Nanobody variants against a Mycobacteriaceae DUF732 domain-containing protein

The target was a DUF732 domain-containing protein from Mycobacteriaceae.

Target sequence: MMVKKTWTAVLIASAAALTFATPAHADPDSDFARELHTYGIYGQKDFNAWIGKIACKRLDRGVDVTAQDSAKFVSDQLLRGSSTEQAYQFLGAAMNYYCPDKRVLLTQ

Starting nanobody (VHH), numbered sequentially rather than by an antibody scheme: QLQLVESGGGLVQAGGSMRLSCAASGTIPLFLMGWHRQAPGKQRELVAKILVFVTTYDDSVKGRFTISRDNTKNTVYLQMNSLKVEDTAVYYCAAGTGFLLSFDYWGQGTQVTVSS

In silico complex, binder last:
Amino acid sequence: MMVKKTWTAVLIASAAALTFATPAHADPDSDFARELHTYGIYGQKDFNAWIGKIACKRLDRGVDVTAQDSAKFVSDQLLRGSSTEQAYQFLGAAMNYYCPDKRVLLTQ
Amino acid sequence: QLQLVESGGGLVQAGGSMRLSCAASGTIPLFLMGWHRQAPGKQRELVAKILVFVTTYDDSVKGRFTISRDNTKNTVYLQMNSLKVEDTAVYYCAAGTGFLLSFDYWGQGTQVTVSS
């Protein structure tokens, strides 16, 4: 009378779930440049991204207070002959990718 | 769902003034708003637009018409002064939700008639 106890080893395979974050801006500097191209704003991606980030820092630190002040700073960085509309298009895009909390200034 | 509703149109004598209003329903920011007009037998034409704070006017109305907006009411206005018989048209409010200069939303229009 021999009862064989078989031990069933349950192998729990831990599948590492590859979670891809759903980023709003997976590469914000490239997305920014692509949006600027739709406004006819060309130039080097890294320079324009740097200017957009500075515009956001100036608003955060109070160097620029109004959207009009920030648009003037941006306008001074654009190619000569750029329109005031393009300065606001640049600023709106920069806020979208780099400081979305500042976008409320565009509705005041 | 965004809807644009014009008001303020009607009959006015040449040399007179009229103010059009357009209220936008909803909470979506409208960075681009504008007014177009269509006279009988003519193509629809841009009259004025405003992107954020930047205004642009057709040459035929520059100095006579003023576009403005009240973001607290989500409303755009067209103040029309020194009206001419040539200003007679259906006036349409229009809006865009991005910073592109394309109008995706249109009102039903309001008639403006300028009599001599």

All structures were computed rather than measured, so every effect on binding should be read as a prediction.

1. Applied to the starting nanobody, the first baseline, L100W was predicted to be highly detrimental to binding. Leu100, in CDR3, had rested against target Thr38 and Tyr39, whereas the variant could not be placed on the target with confidence. The bulky indole may have been too large for this site, and the mutation was dropped.

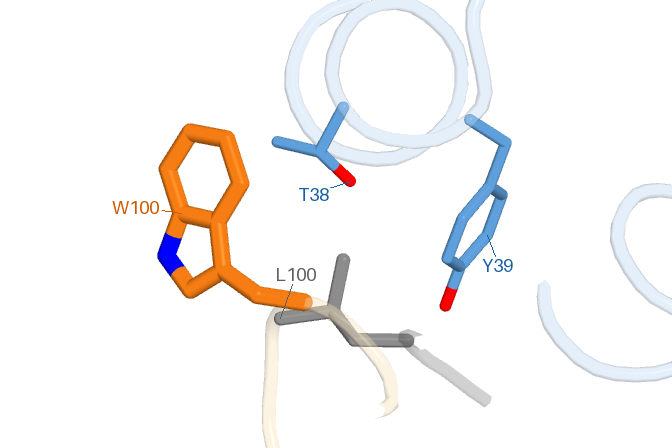
L100W laid onto the baseline pose, with the old side chain in gray, the new one in orange, and target Thr38 and Tyr39 in blue. The close-ups each come from a single predicted structure, whose polar contacts are dashed; the text goes by what most predictions agree on, which may be fewer bonds.

2. For L101F, the predicted call was much worse binding. Leu101 of CDR3 had lain against target Glu85, and no reliable complex emerged with phenylalanine in its place. A rigid, flat ring may have fitted less readily than the branched aliphatic chain. Leucine was retained.

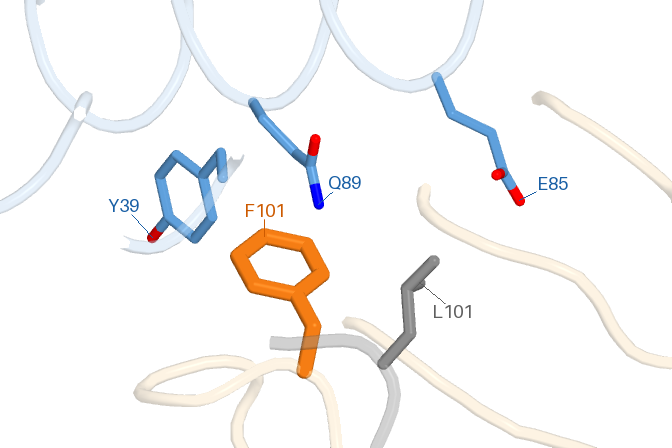
L101F superposed on the baseline pose, with target Tyr39, Glu85 and Gln89.

3. The F53H variant's predicted affinity for the target was maintained. In CDR2, Phe53 had contacted target Gln68, Tyr88 and Gln108. His53 lost the Tyr88 contact but stayed against Gln68, forming hydrogen bonds to that residue and to the Gln108 backbone. The polar interactions seemed only to offset the lost packing, and the baseline was unchanged.

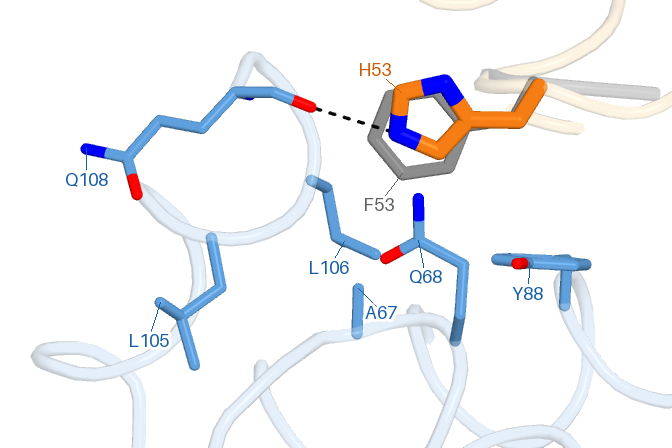
F53H among target residues including Gln68, Tyr88 and Gln108.

4. With L101K in place, the modelled target was engaged about as well as by the baseline. Leu101 had touched target Glu85, but the lysine did not pair with that acid, instead lying against target Tyr39 and hydrogen bonding to the Thr38 backbone. Binder Leu100 gained backbone hydrogen bonds to target Tyr39 and Gln89, along with packing against Gln89. Binder Phe99 meanwhile lost its backbone hydrogen bond to Gln89 and its contacts with Gln89 and Gly92. Gains and losses across CDR3 apparently cancelled, and the mutation was not kept.

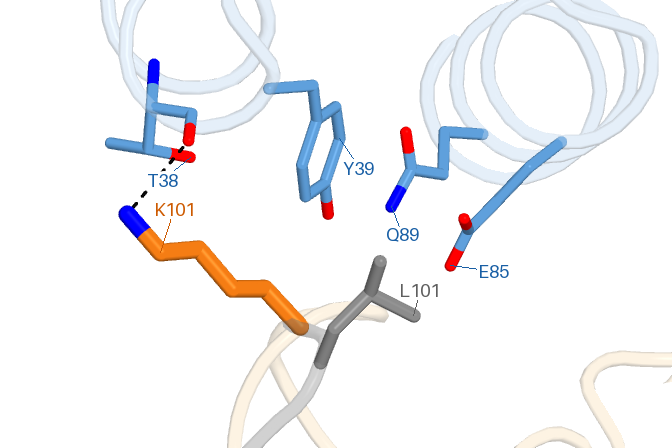
L101K with target Thr38, Tyr39, Glu85 and Gln89.

5. In the presence of V52F, computed binding appeared greatly diminished. Val52 of CDR2 had nestled against target Tyr88 and Leu106, and the variant had no well-defined binding position. Although both side chains are hydrophobic, a space suited to valine probably could not admit a phenyl ring. Valine stayed.

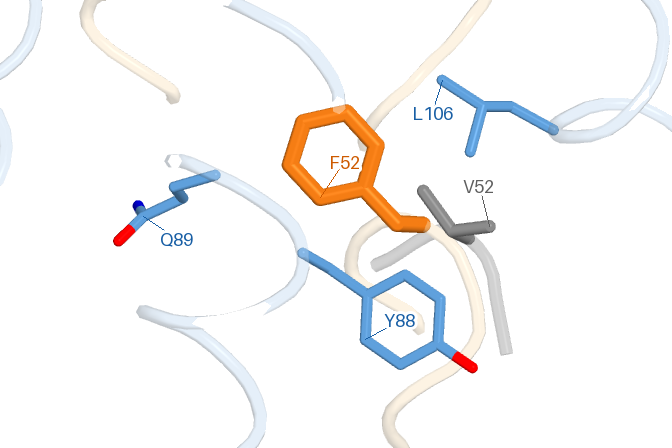
V52F laid onto the baseline pose, beside target Tyr88, Gln89 and Leu106.

6. Applied to this binder, V54I was predicted to be strongly detrimental. Val54, also in CDR2, had met Thr84, Glu85 and Tyr88 on a target helix, but isoleucine left the arrangement of the complex uncertain. Such a response to one added methylene suggested a close fit against the helix. The variant was set aside.

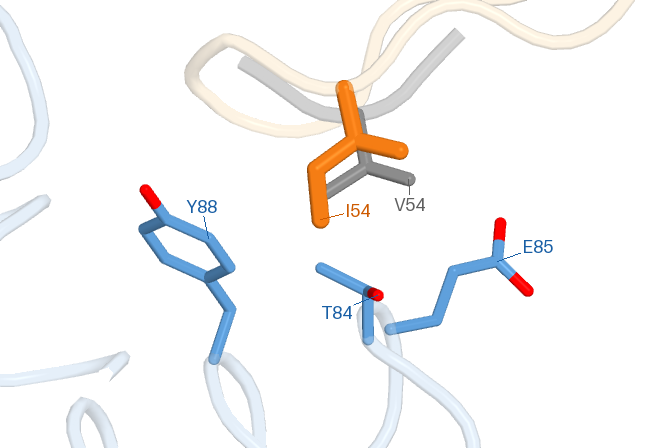
V54I with target Thr84, Glu85 and Tyr88.

7. For F53L, the call was no appreciable difference in predicted binding. Leu53 preserved the phenylalanine's contacts with target Gln68 and Tyr88 and gave up the one with Gln108. Together with the histidine result, this suggested a tolerant CDR2 position that did not require an aromatic ring. Phe53 remained in the baseline.

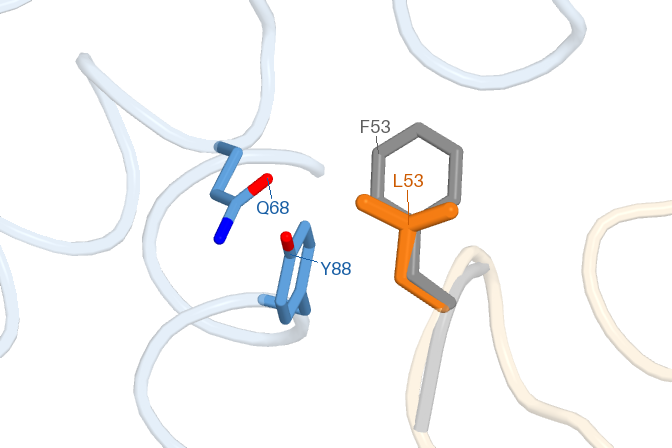
F53L, with the earlier binder laid onto the variant's pose, beside target Gln68 and Tyr88.

8. The F31Y variant's predicted affinity increased substantially. Phe31, in CDR1, had leaned on target Arg103, Leu106 and Thr107, and Tyr31 kept only the Leu106 and Thr107 contacts. A hydroxyl makes the ring's tip more compatible with water and polar neighbours, but no new hydrogen bond to the target appeared, so the contacts did not explain the gain. This variant became the baseline.

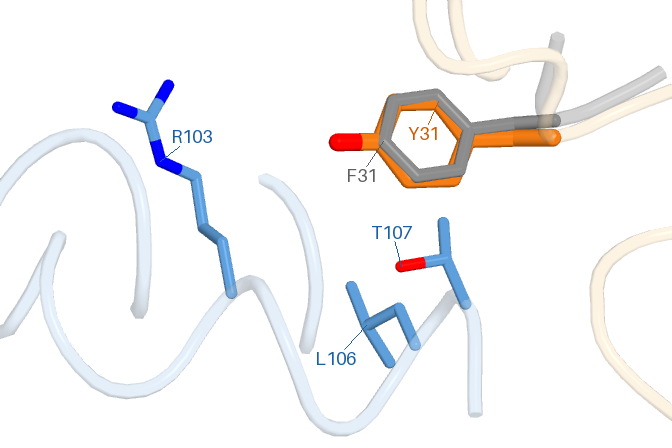
F31Y with target Arg103, Leu106 and Thr107.

9. With L51K in place, the target was predicted to be engaged far less well than by the new baseline. Leu51 of CDR2 had sat against target Glu85. Lysine could in principle have paired with that acid, yet no dependable complex was obtained. Binder Lys49 already formed a salt bridge with Glu85, so a second positive charge may have added little while sacrificing nonpolar packing. The mutation was discarded.

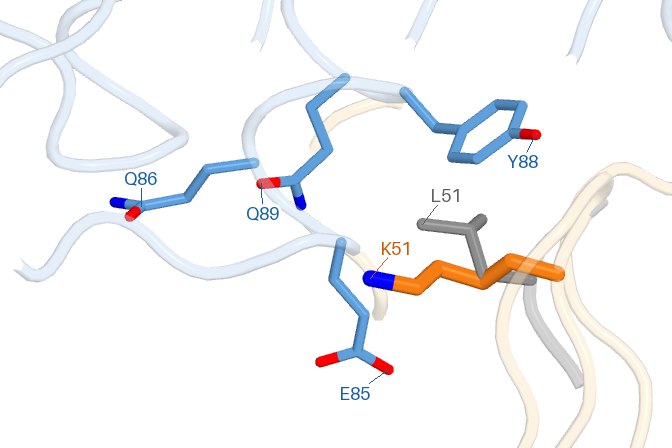
L51K superposed on the baseline pose, with target Glu85, Gln86, Tyr88 and Gln89.

10. In the presence of K49G, modelled binding appeared severely diminished. Glycine removed the CDR2 side chain that had formed the salt bridge to target Glu85, and the nanobody could no longer be positioned reliably. Loss of the charge pair was a likely cause, although a looser backbone could also have contributed. Lys49 was kept.

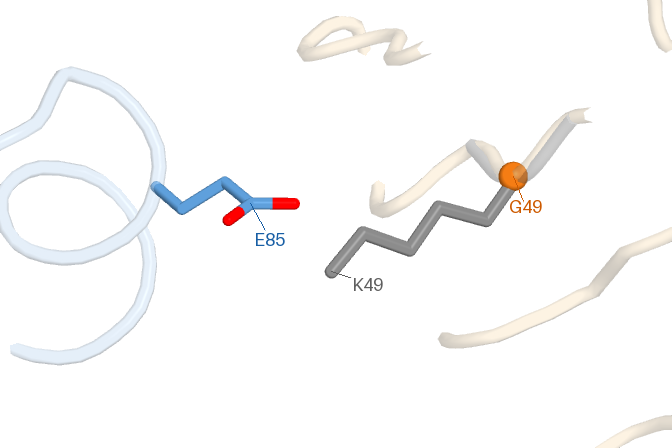
K49G laid onto the baseline pose, beside target Glu85.

11. Applied to the baseline, P29D was predicted to be very harmful to binding. Pro29 of CDR1 had only grazed target Thr107, yet the aspartate variant yielded no convincing complex. So slight a contact could not account for the loss, and proline may instead have mattered by restraining the shape of the loop. The mutation was not carried forward.

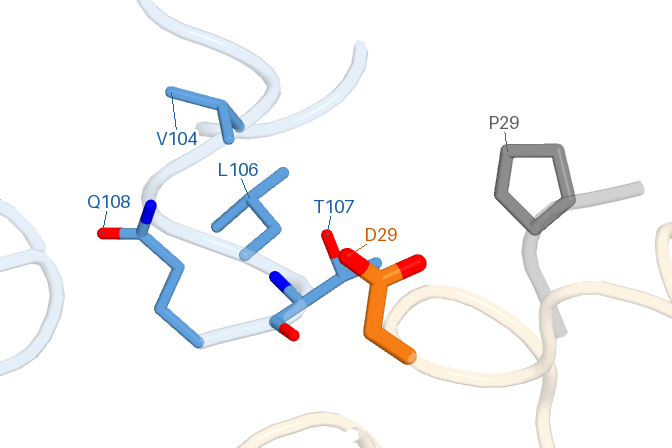
P29D overlaid on the baseline pose, with target Val104, Leu106, Thr107 and Gln108.

12. For L101Y, the computed call was far weaker binding. Tyr101 maintained the leucine's contact with target Glu85 and added a hydrogen bond to it, so the contacts alone did not explain the decline. As with phenylalanine, a ring may have been awkward at this point in CDR3, at a cost that the hydrogen bond did not repay. Leu101 stayed.

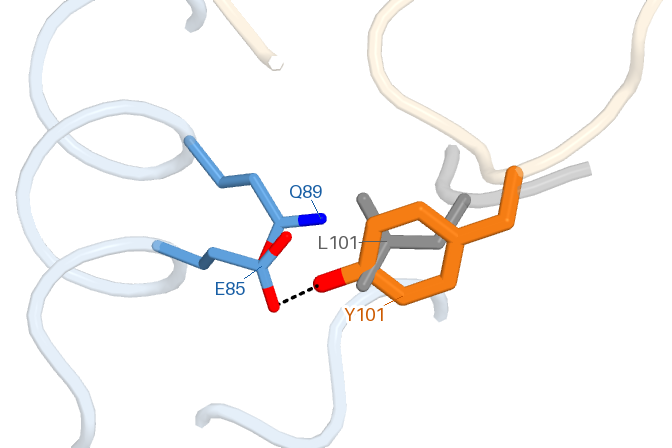
L101Y with target Glu85 and Gln89.

13. The P29S variant's expected affinity decreased sharply. The baseline's marginal contact between Pro29 and target Thr107 gave way to a complex too uncertain to interpret. Because small, neutral serine fared poorly just as aspartate had, charge alone was an unlikely explanation, and a structural role for proline in CDR1 became more plausible. Proline was retained.

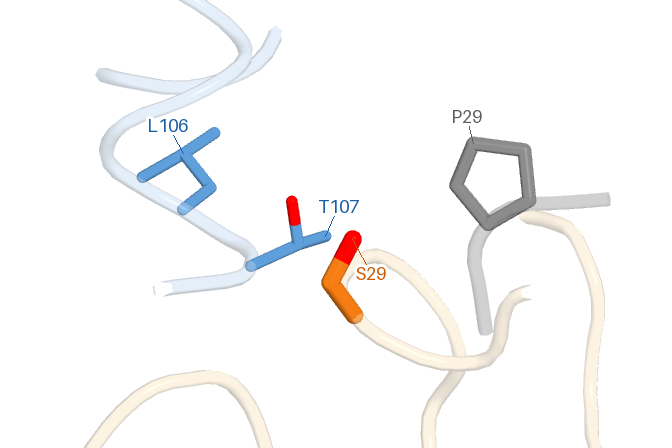
P29S laid onto the baseline pose, beside target Leu106 and Thr107.

14. With L100G in place, the modelled target was engaged far better than by the baseline. Leu100 had pressed against target Thr38 and Tyr39, whereas Gly100 merely brushed Tyr39 and Gln89. The gain therefore came with less direct contact at this position. Removing the side chain may have relieved crowding or let CDR3 adopt a more favourable backbone shape, either of which would fit the poor result with tryptophan. L100G joined F31Y in the baseline.

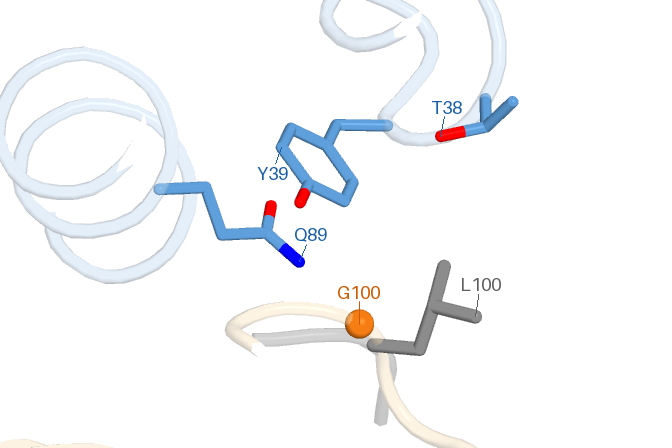
L100G with target Thr38, Tyr39 and Gln89.

15. In the presence of L51F, predicted binding appeared enhanced. In the current baseline, Leu51 touched target Glu85 and Gln89, and Phe51 kept both contacts while also reaching Tyr88. The broader nonpolar side chain probably covered more of this helix face, consistent with the earlier penalty for lysine at the same CDR2 position. The mutation was carried forward with F31Y and L100G.

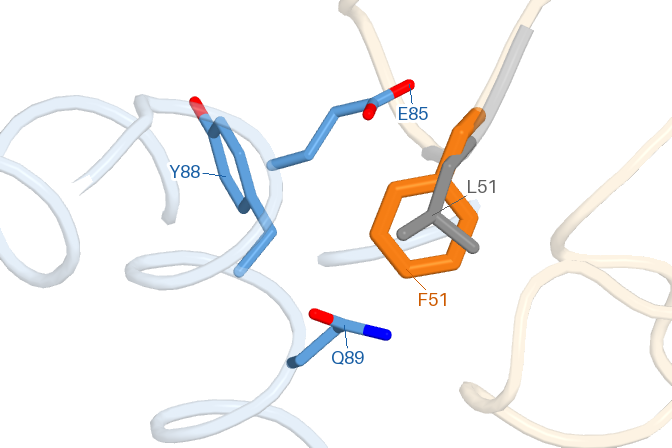
L51F with target Glu85, Tyr88 and Gln89.

16. Applied to this baseline, F99S was predicted to be markedly detrimental. Phe99 of CDR3 had contacted target Tyr39, Gln89, Gly92 and Leu106, with a hydrogen bond from its backbone to Gln89. Ser99 offered only a backbone hydrogen bond to Tyr39. Elsewhere, binder Phe51 and Phe53 lost contact with target Glu85 and Leu106, respectively, while binder Tyr31 gained target Arg103 and binder Leu101 gained target Tyr39. These additions apparently could not replace a ring that bridged several parts of the target, and Phe99 was kept.

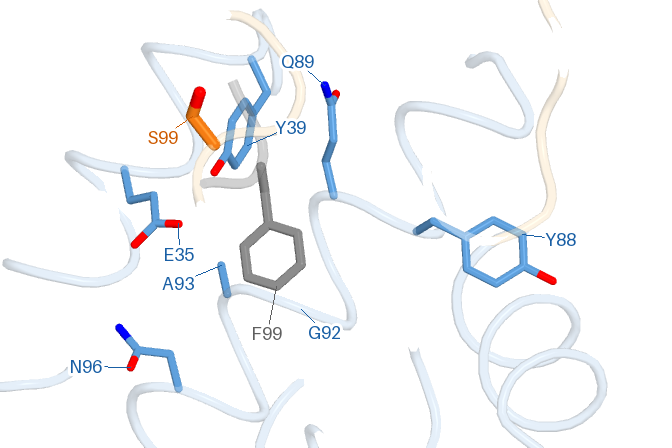
F99S among target residues including Tyr39, Tyr88, Gln89 and Gly92.

17. For L101W, the predicted call was worse binding. Leu101 now lay against both Glu85 and Gln89 of the target, and Trp101 retained only the Gln89 contact. The result again suggested that aromatic side chains suited this CDR3 position poorly. The penalty was milder than for phenylalanine or tyrosine, although each was compared with a different baseline. Leucine remained.

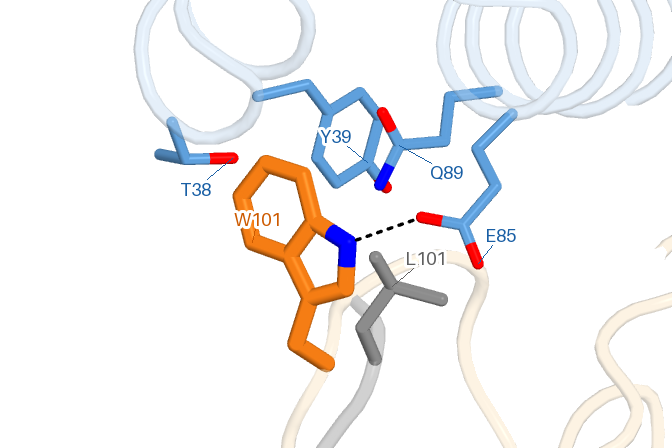
L101W with target Thr38, Tyr39, Glu85 and Gln89.

18. The G100P variant's computed affinity decreased greatly. Like glycine, Pro100 made only glancing contact with target Tyr39 and Gln89. However, binder Phe99 lost its backbone hydrogen bond to Gln89, and binder Phe53 no longer reached target Leu106. Proline restricts backbone angles and may have distorted CDR3, suggesting that backbone freedom was part of glycine's advantage. Gly100 was retained.

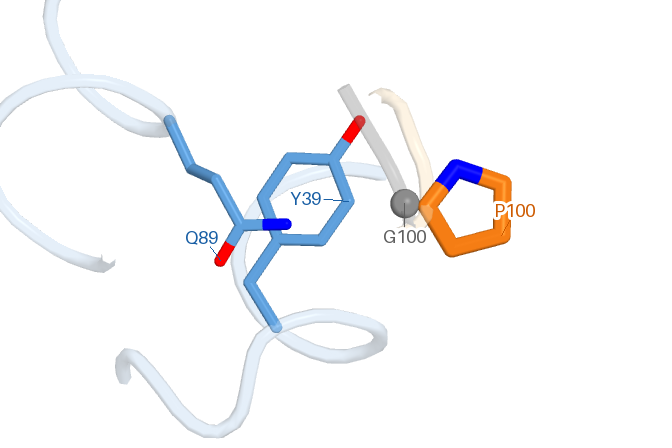
G100P with target Tyr39 and Gln89.

The best design overall was variant 15, which combined F31Y, L51F and L100G. It was predicted to bind far better than the starting nanobody, and its interface was modelled with confidence.

Final sequence: QLQLVESGGGLVQAGGSMRLSCAASGTIPLYLMGWHRQAPGKQRELVAKIFVFVTTYDDSVKGRFTISRDNTKNTVYLQMNSLKVEDTAVYYCAAGTGFGLSFDYWGQGTQVTVSS

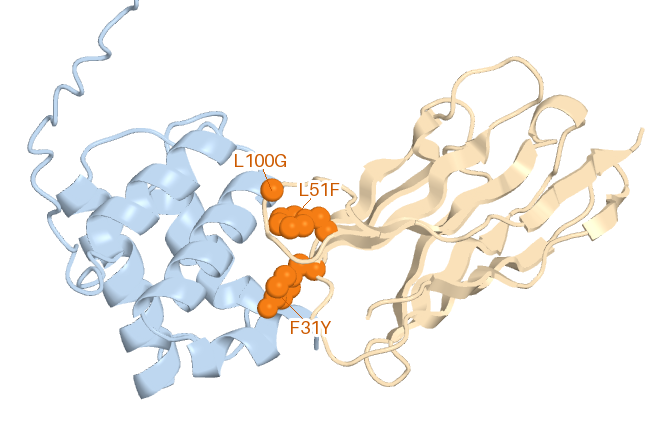
The whole final complex, with the target in pale blue, the binder in pale orange, and the side chains changed by F31Y, L51F and L100G as orange spheres.

The predictions favoured a binder that covered the target helix bearing Glu85, Tyr88 and Gln89 with closely fitted nonpolar side chains and supplied a charged partner for Glu85. In CDR2, this meant Lys49 for the salt bridge, phenylalanine at position 51, and compact valines at positions 52 and 54. Binder position 53 was more permissive, accepting histidine or leucine without clear gain or loss. In CDR3, the preferred arrangement was a large aromatic anchor at position 99, flexible glycine at 100 and leucine at 101, where lysine was also tolerated in the starting nanobody. Near target Leu106 and Thr107, tyrosine was favoured over phenylalanine at binder position 31, with Pro29 probably supporting CDR1. Framework Asn71 of the binder hydrogen bonded to the target Thr107 backbone, but its importance was not tested.

The predictions argued against enlarging either CDR2 valine, removing the Lys49 side chain or the Phe99 ring, and replacing Pro29. They also disfavoured lysine at binder position 51, tryptophan or proline at 100, and aromatic residues at 101. Added hydrogen bonds did not by themselves improve predicted binding, which seemed to depend more on side-chain fit and loop shape.